How can a small helical protein grip a surface where greasy side chains lie among charged ones? This site on YodB, an HTH-type transcriptional regulator from Alphaproteobacteria, mixes aromatic rings, valines and prolines with lysines, arginine and acids. Every structure and outcome here is computed, and none rests on a binding measurement.

The target sequence is: MKRKNCCPIAQALGVLGDKWSLIVLRDVIFGKKRHFNDLLASPEKISTNILSNRLKTLQQESLLCCSVDLENRRSKIYTPTEKAQDLVPVLVELYKWGEKYNDRADTAENPLQE

The starting 65-residue minibinder is: SKEEFKKLSRETRFRLKLTLQIKKYIAKQKGDEEGARAIEEIIEALEEVDEEEEAAERLAKAKLN

Co-folded model of the target and the binder:
């Protein structure tokens, strides 16, 4: 159930307020990923069940379009909508904030780097 | 350089392309079209490495059949 009398920021968090929705949008918009298996290979290691649920939610909220891949009809293509493109400034500001307030030396000593 | 990019894993090249796409957007916001173009050339080199790797994988798979 989505609130009707909430601040618009709170309403947006009803769609975007988990880690994975913005990660999927980042990977589609900036990472240019379009297929389920590409998105599943995210650096943050999203599970199959979580990815499937997030793609469904993002479709329902008109942030992604889903179509059949004409080159491989067993596969679907997820593309960002204009509504999702309006989130680009949000993703950029999150990037800037994370970069500015990163108090780790997260390059050479990051255990997630292989 | 393209040779250095080939030494990186596919995942590392993807992380680098993510960062570069965001920095390209920021450069365009500032009107820095030369900077944005320079970033785009790096992205293109990374994409070429990924495409060459994918093509080699397809060829190797076809030989096993």
């Amino acid at each position: 159930m989505k609130r009707k009398n909430c601040c618009p920021i709170a309403q947006a968090l009803g769609v975007l307020g988990d880690k994975w929705s913005l990660i999927v949008l980042r990977d589609v918009i900036f990472g240019k990923k379009r297929h389920f298996n590409d998105l599943l290979a995210s650096p943050e290691k999203i599970s199959t069940n979580i990815l499937s649920n997030r793609l469904k939610t993002l479709q329902q909220e008109s942030l992604l379009c889903c179509s059949v891949d004409l080159e491989n009809r067993r596969s679907k293509i997820y593309t960002p909508t204009e509504k999702a493109q309006d989130l680009v400034p949000v993703l950029v500001e999150l990037y800037k904030w994370g970069e500015k307030y990163n108090d780790r030396a997260d390059t050479a000593e990051n255990p997630l780097q292989e | 350089s393209k040779e250095e990019f080939k030494k990186l894993s596919r995942e590392t090249r993807f992380r680098l392309k993510l960062t570069l796409q965001i920095k390209k957007y920021i450069a365009k916001q500032k009107g820095d079209e030369e900077g944005a173009r320079a970033i785009e050339e790096i992205i293109e080199a990374l994409e070429e490495v990924d495409e060459e790797e994918e093509a080699a994988e397809r060829l190797a798979k076809a030989k096993l059949n």

The binder meets the site with its second helix. Each candidate is compared with the parent sequence, the best design so far. Changed residues always belong to the binder, and the partners they touch belong to the target.

What happens with F14L and T19K, when F14 lies against target D27, G31, K33 and P43, and T19 grazes Y95? Predicted affinity falls. K19 reaches Y95 and N110, but L14 keeps only K33. Leucine probably cannot span the patch that the ring covers.

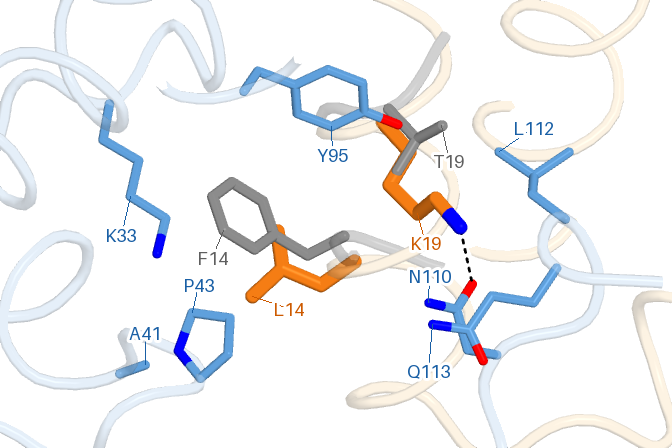
F14L and T19K near target K33, P43, Y95 and N110, with old side chains gray, new ones orange and target residues blue. In every panel, a dashed line is a polar contact in that particular model; some don't hold up in repeat predictions, and the text doesn't count them.

What about E11P, F14H, I22M and K23Y? E11 meets target P43 and pairs with K45, F14 covers its patch, I22 rests on F30 and Y95, and K23 brushes Y95 and E99. The candidate scores far below the parent sequence, with no reliable placement. Proline may strain the helix, but any of the changes could contribute.

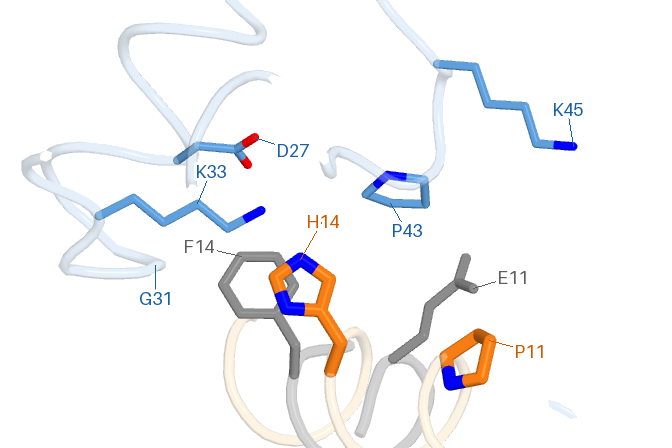
F14H and E11P with target D27, G31, K33, P43 and K45.

How do I22R and K23R fare, replacing the isoleucine on target F30 and Y95 and the lysine at the edge of E99? The binder is much less likely to bind, by the model, and its position is uncertain. A charge at 22 plausibly suits those aromatic rings poorly.

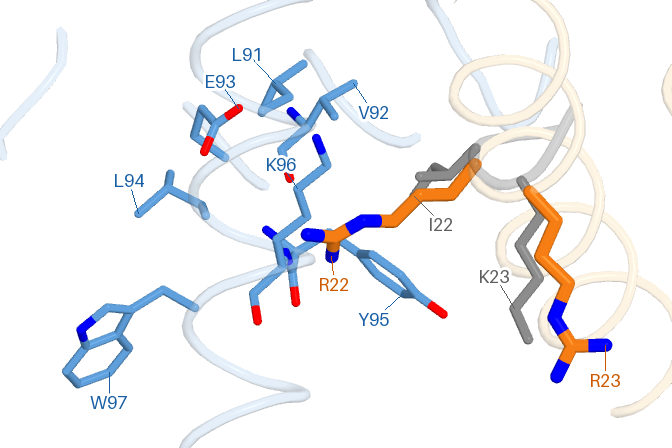
I22R and K23R, laid onto the parent's pose, near target V92, Y95 and K96.

Binder L18 contacts target R26 and F30, while I26 contacts V92 and K96. What follows from L18I and I26Y? Predicted affinity drops steeply, and no dependable complex emerges. Both positions stay largely hydrophobic, so shape or bulk may be the difficulty.

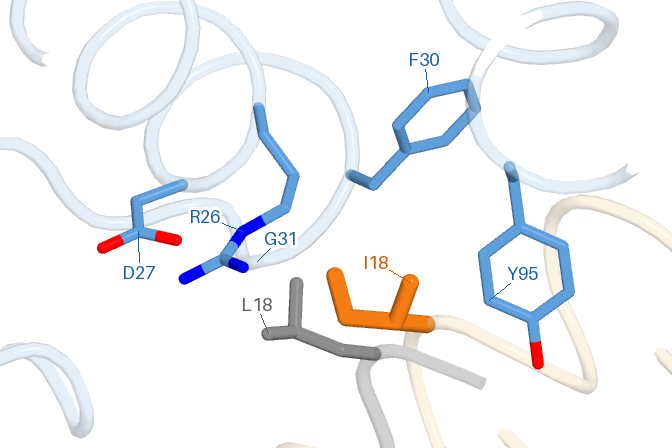
L18I beside target R26, F30 and Y95.

What do L18F and Q21Y do, given that both old residues lean on target F30? The candidate comes out far behind in the prediction, without a settled binding mode. The added rings may crowd F30.

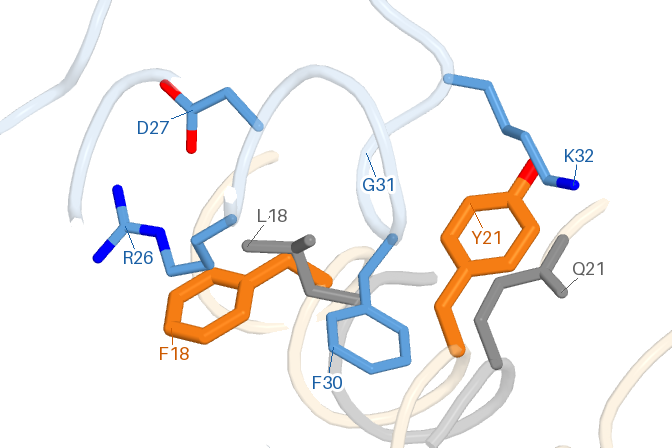
L18F and Q21Y around target R26, F30 and K32.

Where do F14M and K23V lead, replacing the ring on target D27, G31, K33 and P43 and the lysine skimming Y95 and E99? Predicted affinity decreases. M14 retains K33 and P43 but loses D27 and G31, again suggesting that a ring fits better. V23 only brushes Y95, which binder I26 now also meets.

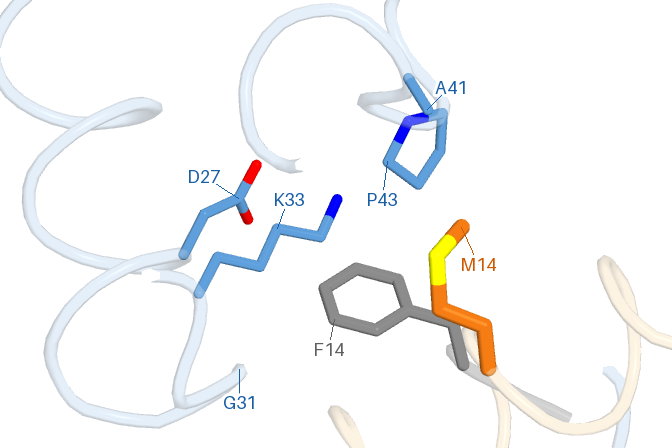
F14M with target D27, G31, K33 and P43.

And L18S with I22M, at the binder residues that share target F30? This candidate scores far below the parent sequence and cannot be placed with confidence. Serine removes much of the nonpolar surface at 18, a likely cost, though methionine may matter too.

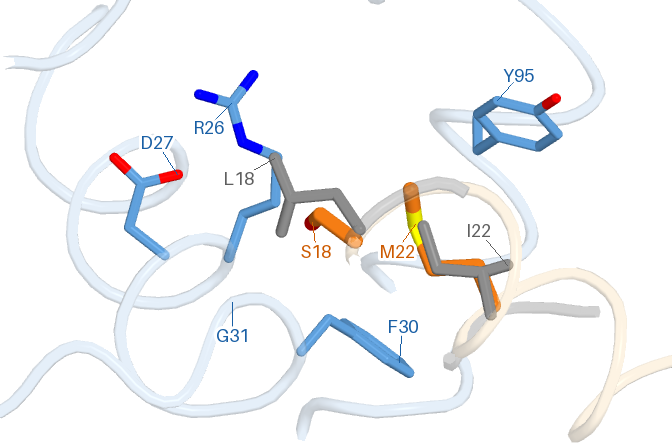
I22M and L18S near target R26, F30 and Y95.

What comes of E11D, L16R, L18I and T19A? E11 engages target P43 and K45, L16 has no steady partner, L18 meets R26 and F30, and T19 grazes Y95. Predicted affinity rises, and this becomes the parent sequence. The binder shifts, A19 settles against Y95, and I22 gains V92. I18 keeps leucine's partners, D11 keeps P43 without the salt bridge, and R16 brushes L112. The helix may sit more snugly, but no change can be credited alone. Isoleucine's acceptability here casts suspicion on I26Y in the earlier pairing.

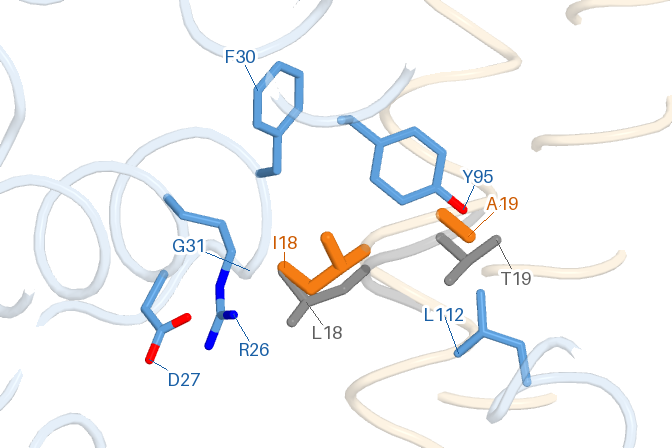
L18I and T19A with target R26, F30 and Y95.

With I18 on target R26 and F30, and K23 just reaching E99, what is the effect of I18L and K23R? The candidate comes out behind in the prediction. R23 forms a hydrogen bond to Y95 and a salt bridge to E99, and L18 keeps the same partners. However, binder D11 loses P43, A19 loses Y95 and I22 loses V92. The polar gains apparently do not repay the lost packing.

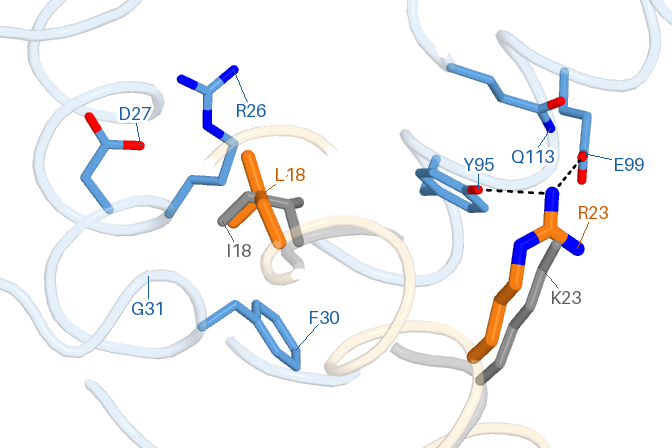
I18L and K23R near target R26, F30, Y95 and E99.

How does the binder respond to F14I, K17H, I18V and I26S? F14 covers its usual patch, K17 hydrogen-bonds to the backbone of target G31, I18 meets R26 and F30, and I26 meets V92 and K96. It is less likely to bind, by the model. I14 keeps only P43, V18 only R26, and S26 scarcely reaches its partners. H17 touches G31 and K32 without the hydrogen bond. Smaller side chains probably thin the interface, even though binder R16 gains P111 and a salt bridge to D106.

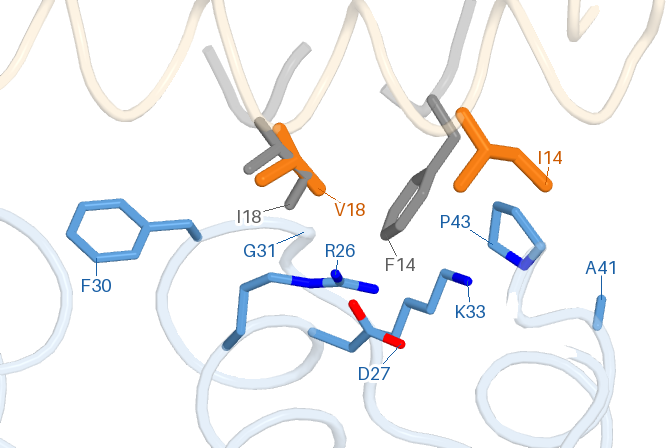
F14I and I18V with target R26, F30, K33 and P43.

What of T12I and R16S, where T12 skims target P111 and E114, and R16 skims L112? Predicted affinity falls. I12 lightly touches E109, N110 and P111, and S16 still grazes L112. These faint contacts do not explain the decline.

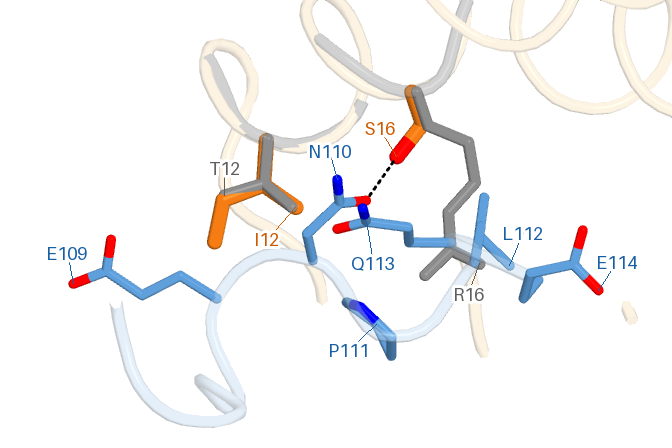
R16S and T12I beside target residues E109 through E114.

What results from F14Q and R16D, exchanging the ring on target D27, G31, K33 and P43 and the arginine near L112? Predicted affinity decreases sharply. Q14 hydrogen-bonds to the G31 backbone and touches K33, while D16 has no stable partner. The binder moves, bringing I18 to G31 and K23 to Y95 but parting D11 from P43 and I22 from V92. Losing the ring and reversing the charge could both contribute.

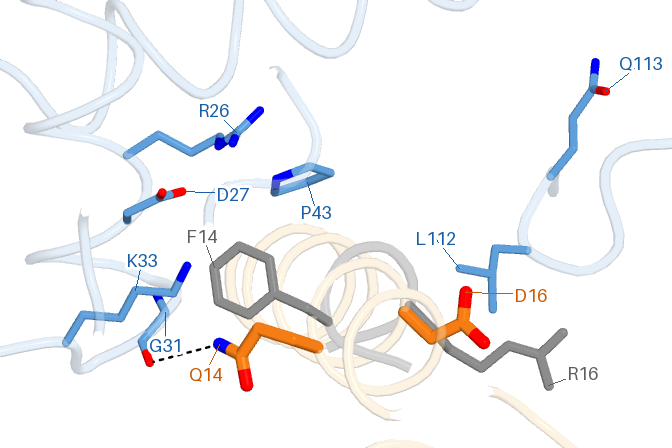
F14Q and R16D with target D27, G31, K33 and L112.

Binder D11 and R15 rest on target P43, R16 grazes L112, and I18 meets R26 and F30. How do D11E, R15M, R16K and I18N turn out? They score far below the parent sequence, leaving the binding mode unresolved. Polar asparagine beside F30 is a plausible cause, echoing the earlier serine.

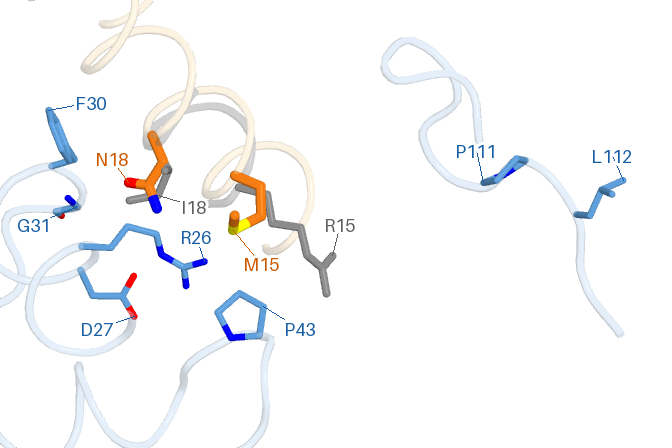
I18N and R15M near target R26, F30 and P43.

What happens with F14Y and Q21E, when F14 spans target D27, G31, K33 and P43, and Q21 lies on F30? The candidate comes out ahead in the prediction and becomes the parent sequence. Y14 keeps the ring's partners and adds a hydrogen bond to D27. E21 keeps F30 and forms a salt bridge with K32. Although binder R15 loosens from P43, both changes add polar bonds while preserving their own packing, which may explain the gain.

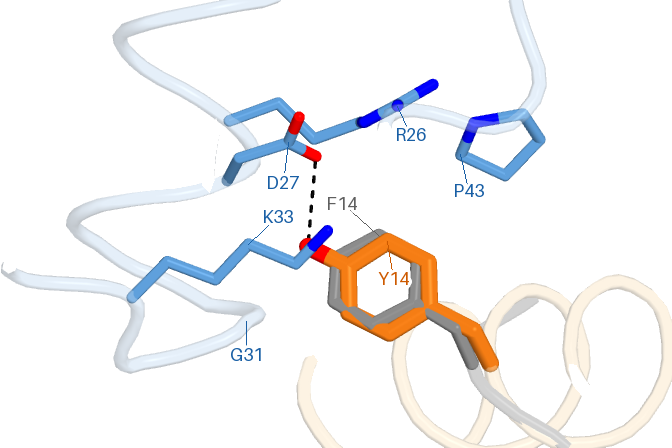
F14Y with target D27, G31, K33 and P43.

What about E21Q and I22L, with E21 on target F30 and K32, and I22 among F30, V92 and Y95? Predicted affinity falls a long way. Q21 keeps F30 but loses the salt bridge, while L22 retains isoleucine's partners. The missing charge probably matters, and leucine's different branching may too.

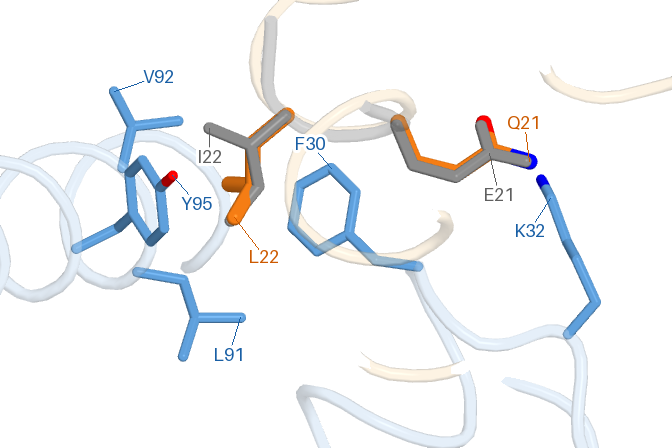
I22L and E21Q with target F30, K32, V92 and Y95.

How do E21W and I22Y fare at the same K32 salt bridge and hydrophobic cluster? The binder is far less likely to bind, by the model. W21 meets target F30 and G31 without the bridge, and Y22 extends to R26 and L91. Binder R15 regains P43, but I18 loses F30 and A19 loses Y95, suggesting that the large rings displace their neighbors.

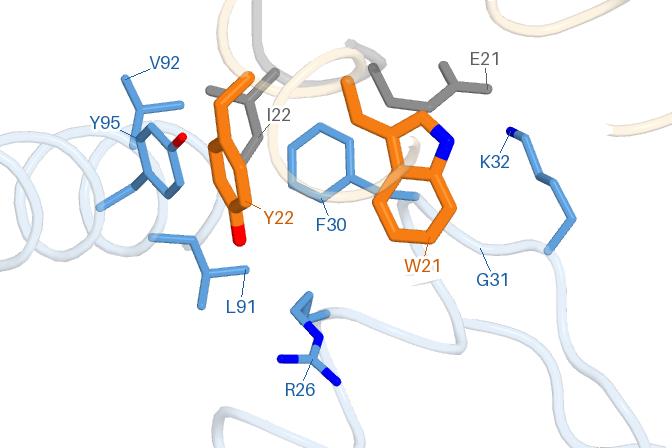
I22Y and E21W near target R26, F30, K32, L91 and Y95.

Where do D11P, R15L, E21D and Y25T leave the design? In the parent sequence, D11 touches target P43 and pairs with K45, R15 grazes P43, E21 meets F30 and pairs with K32, and Y25 covers V88 and V92. The candidate comes out far behind in the prediction. P11 and L15 touch P43 and D21 keeps F30, but both salt bridges vanish and T25 only skims F30 and the valines. Aspartate may be too short, and threonine too small.

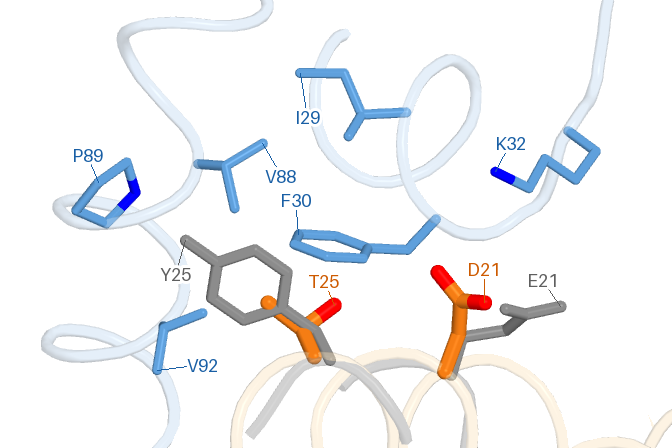
Y25T and E21D with target F30, K32, V88 and V92.

What follows from R15P, I22V, A56M and L59H? R15 brushes target P43, I22 meets F30, V92 and Y95, and A56 and L59, on the third helix, have no steady partners. Predicted affinity decreases. V22 keeps isoleucine's partners, P15, M56 and H59 make no lasting contact, and binder D11 loses P43. Proline may distort the helix, and valine may fill its space less fully.

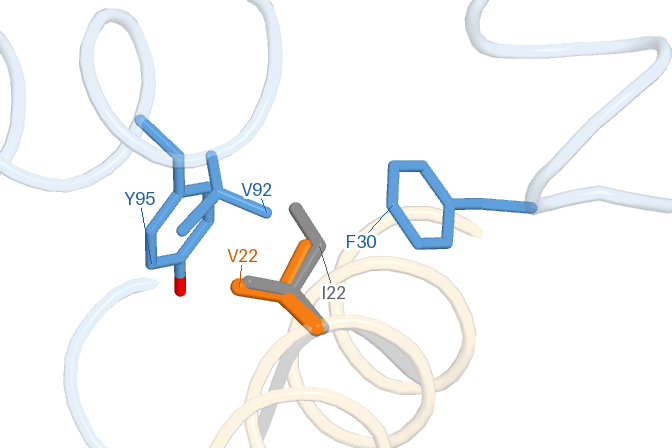
I22V against target F30, V92 and Y95.

The best design carries E11D, F14Y, L16R, L18I, T19A and Q21E, and scores far above the start, with a confidently predicted interface: SKEEFKKLSRDTRYRRKIALEIKKYIAKQKGDEEGARAIEEIIEALEEVDEEEEAAERLAKAKLN

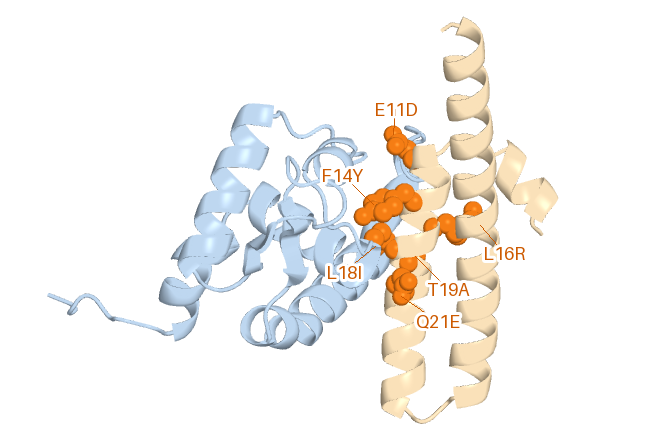
The final complex, with the target pale blue, the binder pale orange and side chains that differ from the start as orange spheres.

What does this target want from a binder? The predictions favor a helix with a close-fitting hydrophobic face: I18 on target R26 and F30, a small A19 against Y95, I22 among F30, V92 and Y95, Y25 over V88 and V92, and I26 on V92 and K96. At binder position 14 they favor an aromatic ring spanning D27, G31, K33 and P43, with tyrosine adding a hydrogen bond to D27. Acids at the rim complement the target's lysines, with D11 pairing with K45 and E21 long enough to reach K32, although binder K24 remains near K32's like charge.

The predictions disfavor losing the ring at 14, polar or bulky replacements at 18 and 22, prolines in this helix, and polar bonds gained at the expense of packing. Because the changes come in groups, these preferences are inferences from the overall pattern.